# Reading a Lysine-Rich Surface: Antibody Substitutions on a Bacterial Glutaredoxin

The target is a glutaredoxin from Campylobacterales, part of a family of small redox proteins. Every structure and outcome below is a model's opinion of the interface, not a laboratory measurement.

Target sequence: MRADKNPKRTKSVIIFTTPSCGVCTRAKSYFKSKEIAFKSIDLSTNPQAQQDCKRHGCKESPVILIGGTRWVCGFDEKKIEMILKS

The binder is an antibody Fv. Residues are numbered sequentially along each chain. Binder residues carry the prefix H: (heavy) or L: (light); residues without a prefix belong to the target.

Starting design, heavy then light chain: VH: QVHLVQSGSELKKPGASVKVSCKASGYTDDDYFIKWVRQAPGQGLEWMGWIFPLVSIRAYAQGFTGRFVFSLDTSVDTAFLEISSLKTEDTGIYYCATTSFAYDEEDDSWFFISGVWGRGTLVTVSS VL: QSVLTQPPSASGTPGQSVNISCSGSSSNIGSYGVYWYQQLPGTAPKLLIYRNNRRPSGVPDRFSGSKSDTSASLAISGLRSEDEADYYCATQDNSEFDILFGGGTKLTVL

Here is the predicted structure of the unmutated complex.
Amino acid sequence: MRADKNPKRTKSVIIFTTPSCGVCTRAKSYFKSKEIAFKSIDLSTNPQAQQDCKRHGCKESPVILIGGTRWVCGFDEKKIEMILKS
Amino acid sequence: QVHLVQSGSELKKPGASVKVSCKASGYTDDDYFIKWVRQAPGQGLEWMGWIFPLVSIRAYAQGFTGRFVFSLDTSVDTAFLEISSLKTEDTGIYYCATTSFAYDEEDDSWFFISGVWGRGTLVTVSS
Amino acid sequence: QSVLTQPPSASGTPGQSVNISCSGSSSNIGSYGVYWYQQLPGTAPKLLIYRNNRRPSGVPDRFSGSKSDTSASLAISGLRSEDEADYYCATQDNSEFDILFGGGTKLTVL
């Protein structure tokens, strides 16, 4: 193996959250425990993100967007893993 | 090869506005973040926020939620930073950089990588 | 608010080794991977280290990183005059996944 090997690009993970959301905390803990990098967006301060989540049928936080195209409403661990591996 | 091309230096007076551009080249998809970083003269790096081109979602760091606006023109793969009501303390170099998600098969880990930076745009605000 | 603390300066002679420290807290370095950037005079930052101790392609192995508890260190061995630059640590913060930069360390090669 060469010392200058670069890792491969993969799907982004964005988690849309609200303040004081227990399921959001569990979702973040899941990704941290798997060492899966993610970006967090607080819906309470981002009206456009609120509209985007609603447009994709997600009414409550957390909402997890994978690869910019796959919207997961709520914390569905099995579905998330299937999307990351596809 | 992927790279970022930023617009040229700007000289402005207090109260004016400036719009800095950051054109992305060589990317095969829009699944990356563009972040903005400020560096005042003789100072360190300061993260301003990011924009995600794929769904045009943006987030601003604390202290950058007012006069600073990130925007996109996806038809030319270009991100913009607009600063209104310029103050002399806005003087500095403004960098754009991309952040991509990466996976390493050797240890089964996912992480961010921010290896691509623009050369920076000097904005000078003086009377 | 979280702060990453670096010494403002460091120095060494060619061929020697130098370490640059980065002190944080459990909410940042204690929870997330550490990145190091090199900024040569008049240039944009360049990524040297990601995920505490990994090197991107093209970064010489004389640059190495480590992390222990809530602190990180960048080690530069076989110091060269071209290593004279500003060095920044960076990581994420628990609160909003904001990017947190250290204040920077100016390395002088004497």
């Amino acid at each position: 193996m060469r010392a200058d090997k670069n890792p491969k690009r993969t799907k982004s993970v964005i988690i849309f959250t609200t303040p004081s959301c227990g399921v959001c905390t569990r979702a973040k803990s899941y990704f941290k425990s798997k060492e899966i990098a993610f970006k967090s967006i607080d819906l309470s301060t981002n009206p456009q993100a609120q509209q985007d989540c609603k447009r994709h049928g997600c009414k409550e936080s957390p909402v997890i967007l994978i690869g910019g195209t796959r919207w997961v409403c709520g914390f569905d661990e099995k579905k998330i893993e299937m999307i990351l591996k596809s | 090869q992927v790279h970022l091309v930023q617009s040229g230096s700007e000289l402005k007076k207090p109260g004016a506005s400036v719009k800095v551009s950051c054109k992305a080249s060589g990317y095969t998809d829009d699944d990356y973040f563009i972040k903005w970083v400020r560096q005042a003269p003789g100072q360190g790096l300061e993260w301003m926020g990011w924009i995600f081109p794929l769904v045009s979602i943006r987030a601003y760091a604390q202290g950058f939620t007012g006069r600073f606006v990130f925007s996109l023109d996806t038809s030319v793969d270009t991100a913009f930073l607009e600063i209104s009501s310029l103050k002399t303390e806005d003087t500095g170099i403004y960098y754009c950089a991309t952040t991509s998600f990466a996976y390493d098969e050797e240890d089964d880990s996912w992480f961010f990588i921010s290896g691509v930076w623009g050369r920076g745009t000097l904005v000078t605000v003086s009377s | 608010q979280s702060v990453l603390t670096q010494p403002p300066s460091a120095s060494g002679t060619p061929g020697q080794s130098v370490n640059i420290s980065c002190s944080g807290s459990s909410s940042n370095i204690g929870s997330y991977g550490v990145y190091w950037y090199q900024q040569l005079p008049g240039t944009a930052p360049k990524l040297l280290i990601y995920r505490n101790n990994r090197r991107p392609s093209g970064v010489p192995d004389r640059f190495s990183g480590s992390k222990s508890d809530t602190s990180a260190s960048l080690a530069i061995s076989g110091l060269r005059s071209e290593d004279e630059a500003d060095y920044y640590c960076a990581t994420q913060d628990n609160s909003e996944f904001d990017i947190l930069f250290g204040g920077g360390t100016k390395l002088t090669v004497l």

In the starting model, the heavy chain does most of the work. H:D29 and H:D31 in CDR-H1 meet R9, while CDR-H2 lays H:W50, H:F52, H:L54 and H:I57 over a patch that includes I14, F16, I41 and G68. The long CDR-H3 runs beside K8 to V13, with H:F101 at its center. The light chain reaches D4, P7 and K32. Much of this surface is positively charged, with greasy patches between the charges.

Each candidate below is built on the incumbent, the best design so far, and compared with it.

## 1. H:L54Y

Problem: Can a larger, polar-tipped ring replace a leucine in CDR-H2? In the incumbent, H:L54 rests against G68.

Solution: The substitution is predicted to be harmful, and the incumbent stays. The model no longer places residue 54 with confidence. Tyrosine's extra bulk may suit this spot poorly.

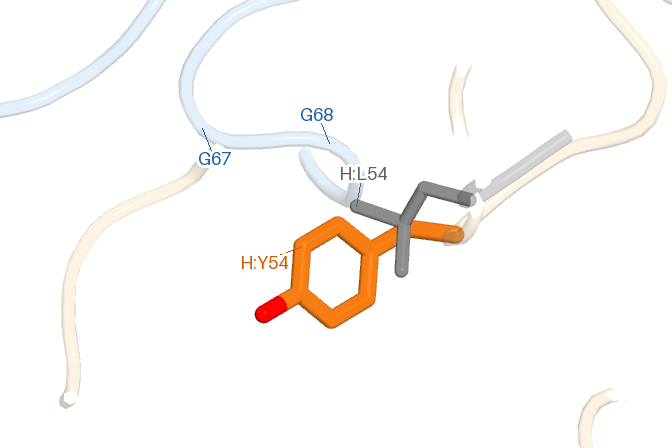
Close-up of H:L54Y near G67 and G68, with the old side chain in gray, the new one in orange and the target's residues in blue. In every panel, a dashed line is a polar contact in that particular model; only those that persist from model to model count as bonds in the text.

## 2. H:F111Y

Problem: What does one added hydroxyl do in CDR-H3? H:F111 lies against P7, a purely nonpolar contact.

Solution: By the model, this candidate is less likely to bind, so H:F111 is kept. The tyrosine has no confident position. The likely reason is polarity: the hydroxyl adds a polar group where the old contact was greasy.

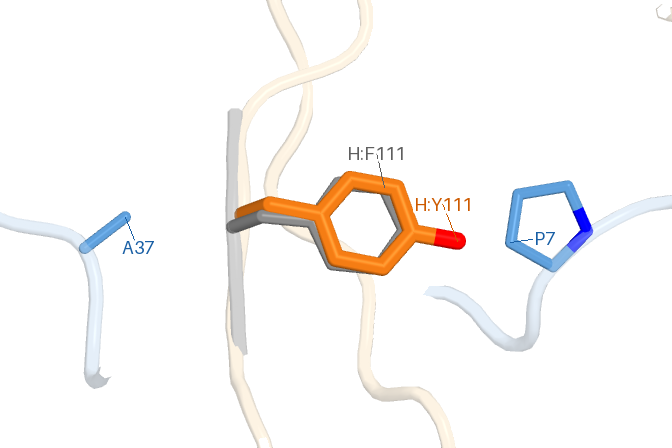
Close-up of H:F111Y near P7 and A37.

## 3. H:D29F

Problem: Is a charge or an aromatic ring the better partner for an arginine? H:D29, in CDR-H1, forms a salt bridge with R9.

Solution: Predicted affinity decreases, and the aspartate remains. The phenylalanine is not confidently placed. It carries no negative charge, so it cannot replace the salt bridge, which probably accounts for the loss.

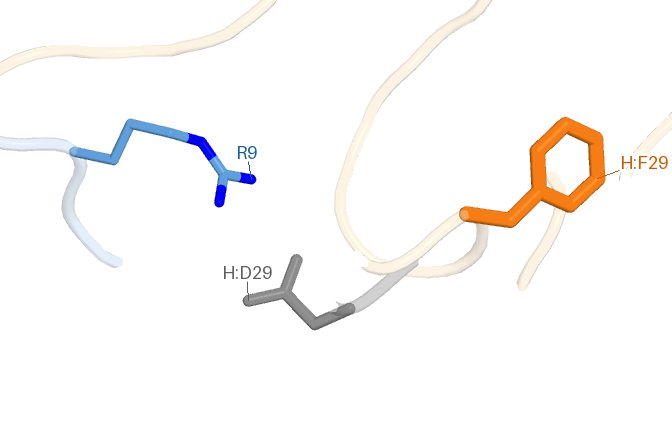
Close-up of H:D29F near R9, with the variant laid onto the earlier design's pose.

## 4. L:R51I

Problem: Does a charged residue in CDR-L2 matter if it has no lasting contact with the target? L:R51 is such a residue, and isoleucine removes its charge.

Solution: The substitution is predicted to be harmless, about level with the incumbent, which is retained. The isoleucine makes no steady contact either, which fits the lack of change.

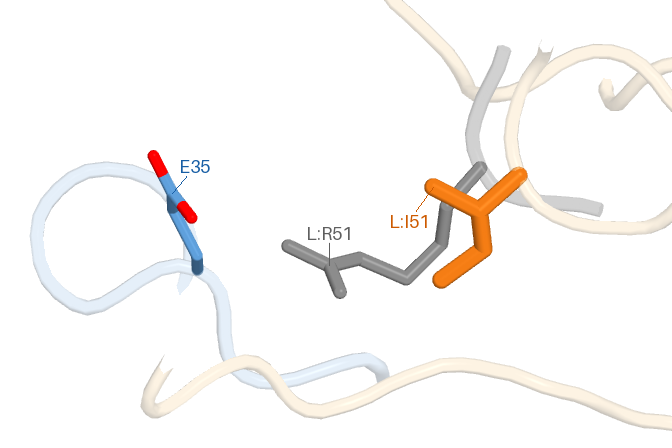
Close-up of L:R51I near E35.

## 5. H:F101M

Problem: Does the middle of CDR-H3 need an aromatic ring? H:F101 touches T10, K11, S12, V13, A37 and F38, and its backbone hydrogen-bonds with that of T10.

Solution: This candidate is predicted to be helpful, by a large margin, and becomes the new incumbent. Methionine keeps the backbone bond and every side-chain neighbor except F38. Nearby, H:E105 now pairs with K5 and H:E106 with R2, while H:W110 also reaches K11. A slimmer, flexible, still greasy side chain may let the loop settle better.

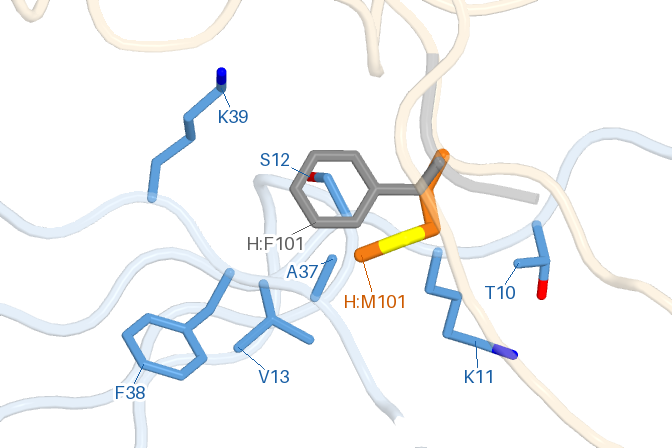
Close-up of H:F101M near T10, K11, S12, V13, A37, F38 and K39.

## 6. L:E96G

Problem: Can an acidic residue in CDR-L3 be trimmed away when it has no steady target contact? Glycine takes the place of L:E96, removing the whole side chain.

Solution: The model considers this candidate much less likely to bind, and L:E96 stays. Glycine's position is uncertain. The contacts don't explain so large a drop, though glycine's extra flexibility could unsettle the loop.

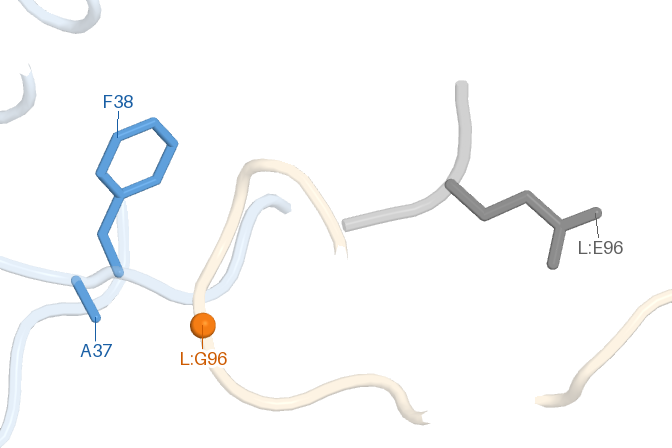
Close-up of L:E96G near A37 and F38, with the variant laid onto the earlier design's pose.

## 7. H:Y103R

Problem: What happens when a CDR-H3 tyrosine beside a lysine becomes an arginine? H:Y103 rests against T10 and shares a backbone-to-backbone hydrogen bond with K8.

Solution: Predicted affinity increases, and H:R103 is carried forward. Both contacts survive unchanged, so they don't explain the gain. It is a surprising one, since arginine and K8 are both positive.

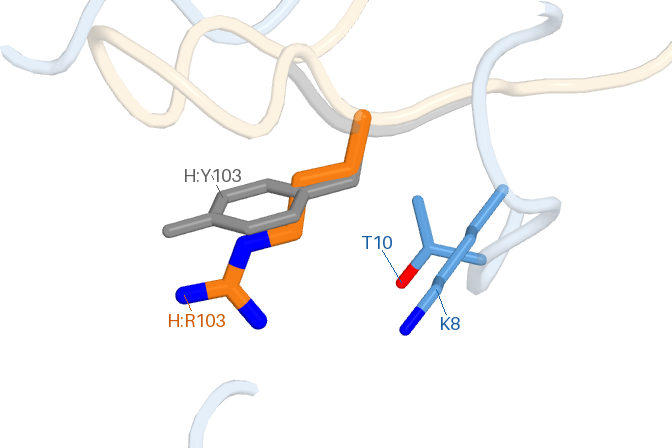
Close-up of H:Y103R near K8 and T10.

## 8. H:A102R

Problem: Is there room for a long side chain next door? H:A102 is small and sits against P7.

Solution: The substitution is predicted to be severely harmful, and the alanine is kept. The arginine only grazes T10, and the whole pose shifts. H:M101 loses its backbone bond with T10, and H:D31 loses its backbone bond to R9. Size is the likely culprit: a long side chain seems to disturb a close fit.

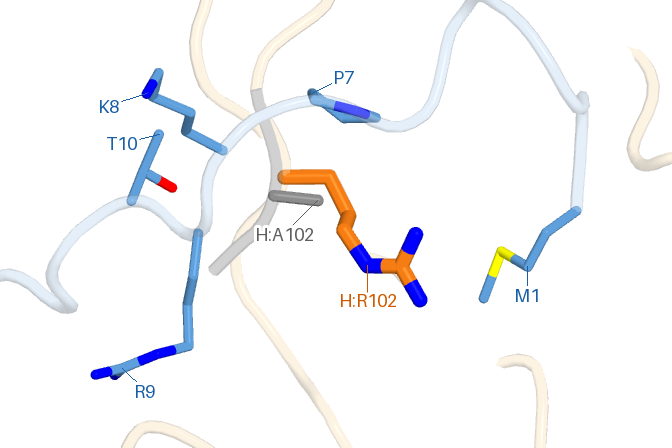
Close-up of H:A102R near M1, P7, K8, R9 and T10.

## 9. L:R54K with L:R55V

Problem: How much do two neighboring CDR-L2 arginines contribute? L:R54 lightly brushes M1, R2 and A3. L:R55 rests on A3, bonds to it backbone to backbone, and forms a salt bridge with D4.

Solution: The pair is predicted to be harmless, with no real change, so the incumbent stands. L:K54 has no steady contact, and L:V55 moves onto R2. The D4 salt bridge disappears, yet L:V59 and L:D61 pick up contacts with R2, which may offset the loss.

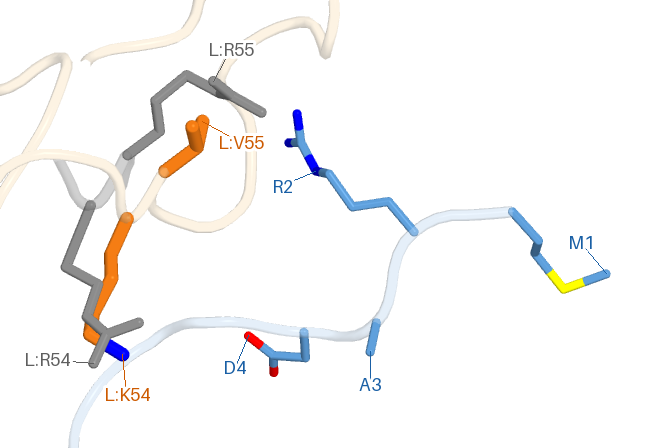
Close-up of L:R54K and L:R55V near M1, R2, A3 and D4.

## 10. H:D31R with H:V55P

Problem: Can CDR-H1 swap its negative charge for a positive one while CDR-H2 takes a proline? H:D31 makes a backbone hydrogen bond to R9, uses its side chain to bond with S12, and touches G67. H:V55 has only light contacts, including L65 and W71.

Solution: By the model, this candidate is far less likely to bind, and neither substitution is kept. Neither new residue is placed confidently. Arginine puts positive charge near R9, a plausible cause, but the pair cannot be separated here.

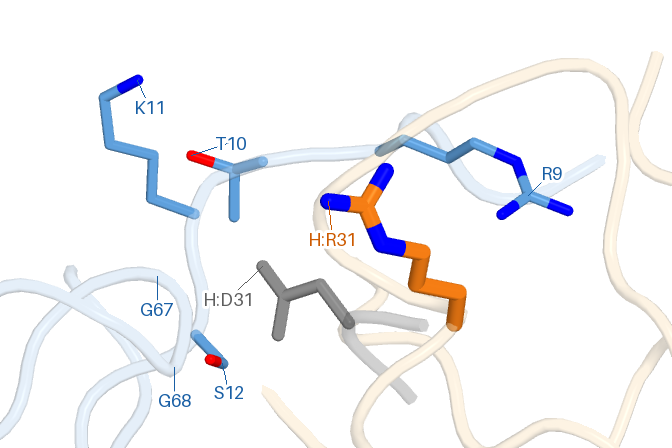
Close-up of H:D31R near R9, T10, K11, S12, G67 and G68.

## 11. H:I57P with H:S109Q

Problem: Do a proline in CDR-H2 and a longer polar side chain in CDR-H3 improve the fit? H:I57 lies on I41, and H:S109 just grazes E35.

Solution: Predicted affinity decreases sharply, and the incumbent remains. On paper the contacts look richer: H:P57 touches F16 and I41, and H:Q109 hydrogen-bonds to E35. They therefore don't explain the result, nor show which substitution is responsible.

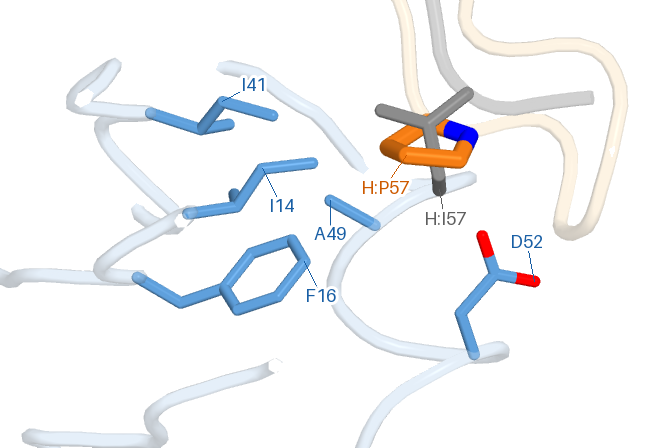
Close-up of H:I57P near I14, F16, I41, A49 and D52.

## 12. H:T99V

Problem: Does a greasier residue help at the start of CDR-H3? H:T99 has no steady target contact.

Solution: The model sees no meaningful difference, and the threonine stays. Valine merely brushes K39. An uncharged side chain has little to offer a lysine's charge, which fits the flat result.

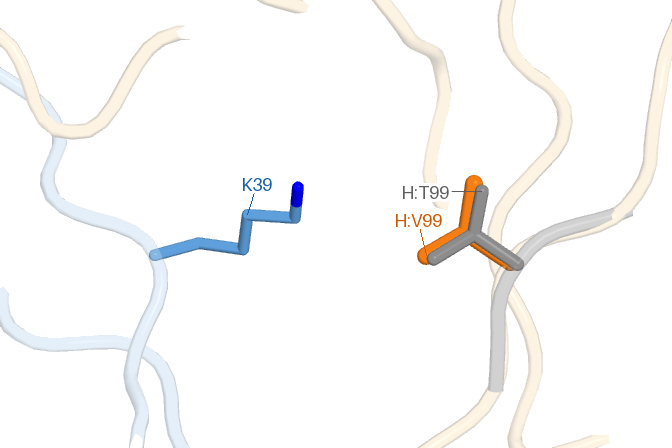
Close-up of H:T99V near K39.

## 13. H:F33L with L:R55Y

Problem: Can a CDR-H1 ring shrink while a CDR-L2 arginine becomes aromatic? H:F33 rests on S12, I14 and K39. L:R55 holds A3 and D4 as before.

Solution: The pair is predicted to be strongly harmful and is dropped. Neither new residue has a confident position. Leucine gives up the aromatic ring and tyrosine gives up the charge, but the blame cannot be divided between them.

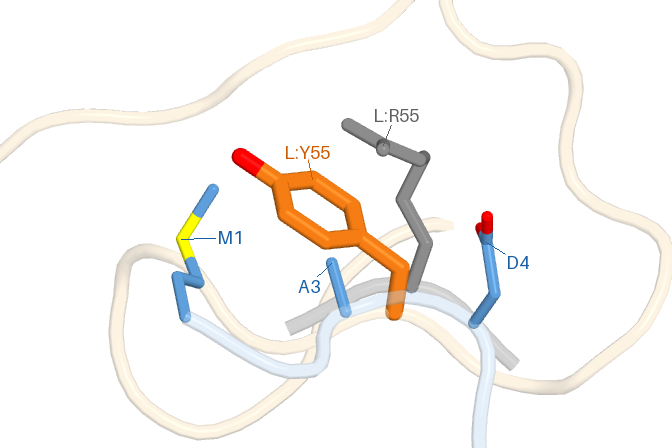
Close-up of L:R55Y near M1, A3 and D4, with the variant laid onto the earlier design's pose.

## 14. H:V55L

Problem: Would a slightly larger greasy residue gain ground in CDR-H2? H:V55 makes only light contacts with Q48, D52, L65, G68 and W71.

Solution: This substitution is predicted to be harmless but no improvement, so valine is retained. Leucine settles against W71. Exchanging one greasy side chain for another seems to change little at this spot.

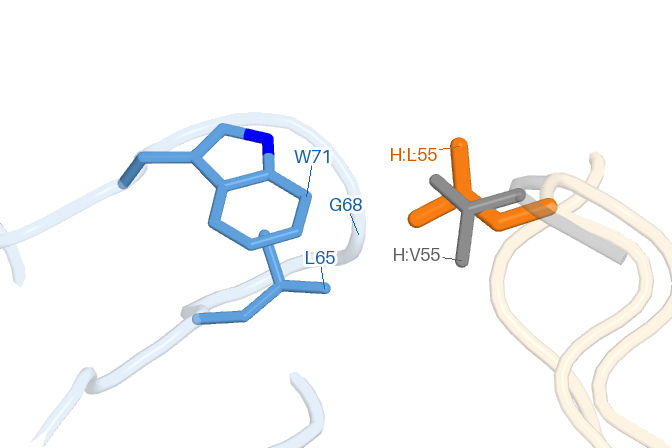
Close-up of H:V55L near L65, G68 and W71.

## 15. L:R55N

Problem: Can a short, neutral, polar residue stand in for L:R55, with its salt bridge to D4 and its contacts with A3?

Solution: Predicted affinity stays about level, and the arginine is kept. Asparagine only skims A3 and K5, and the D4 salt bridge is gone. Elsewhere, L:D98 gains one with K39, which may compensate.

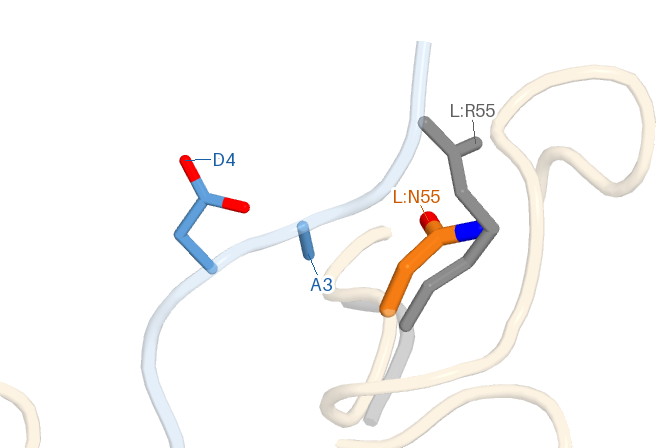
Close-up of L:R55N near A3 and D4.

## 16. H:T99E with L:N94D

Problem: What do two new negative charges do near the target's lysines? H:T99 has no steady contact, while L:N94 lightly touches K32.

Solution: The model rates this candidate more likely to bind, and both substitutions are adopted. H:E99 forms a salt bridge with K39, and L:D94 forms one with K32. L:D98 also pairs with K39, though H:E105 loses K5. Opposite charges probably explain the gain, but the two contributions cannot be separated.

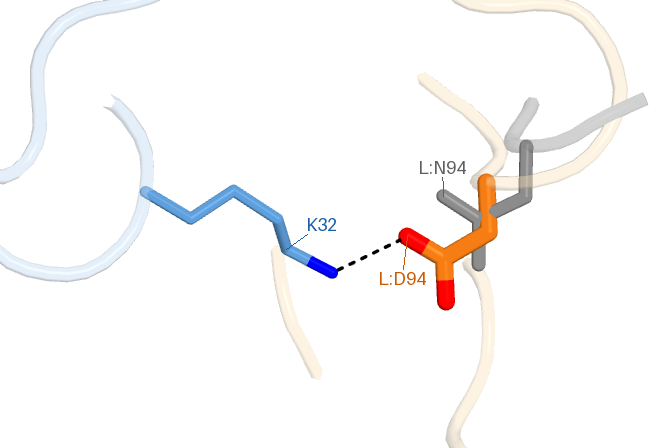
Close-up of L:N94D near K32.

## The final design

The last incumbent is the overall best, predicted to be far better than the starting design. It carries H:F101M, H:Y103R, H:T99E and L:N94D.

Final design, heavy then light chain: VH: QVHLVQSGSELKKPGASVKVSCKASGYTDDDYFIKWVRQAPGQGLEWMGWIFPLVSIRAYAQGFTGRFVFSLDTSVDTAFLEISSLKTEDTGIYYCATESMARDEEDDSWFFISGVWGRGTLVTVSS VL: QSVLTQPPSASGTPGQSVNISCSGSSSNIGSYGVYWYQQLPGTAPKLLIYRNNRRPSGVPDRFSGSKSDTSASLAISGLRSEDEADYYCATQDDSEFDILFGGGTKLTVL

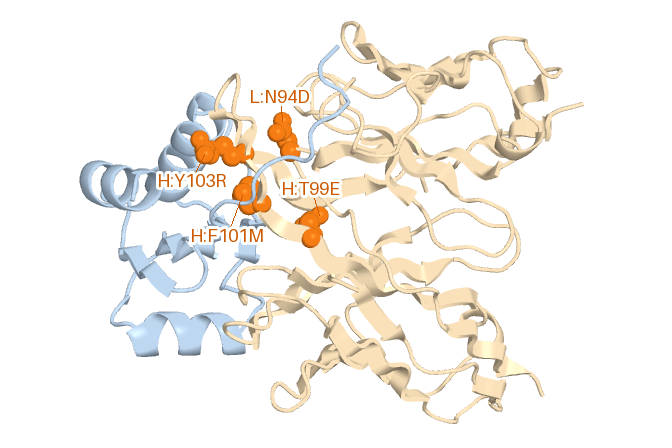
The whole final complex, with the target in pale blue, the binder in pale orange and the side chains that differ from the start as orange spheres.

## What this target wants from a binder

The predictions favor acidic side chains facing the positive patches: H:D29 at R9, and, as a pair, H:E99 at K39 and L:D94 at K32. H:D31 also looks valuable, though its replacement was tried only alongside another change.

Between the charges, they favor greasy residues of the right size. Methionine is preferred to phenylalanine at H:101, phenylalanine to tyrosine at H:111 against P7, and leucine to tyrosine at H:54 by G68. H:A102 should stay small rather than become arginine. H:R103 helps for reasons the contacts leave open.

L:E96 is best not cut back to glycine, even without a steady contact. H:F33, H:I57 and H:S109 call for caution, since their changes failed only in pairs. L:R51, H:V55 and L:R55 tolerate some replacements, but offered no gain. Above all, the predictions advise against bulk in close-fitting spots and against giving up an acidic partner of R9.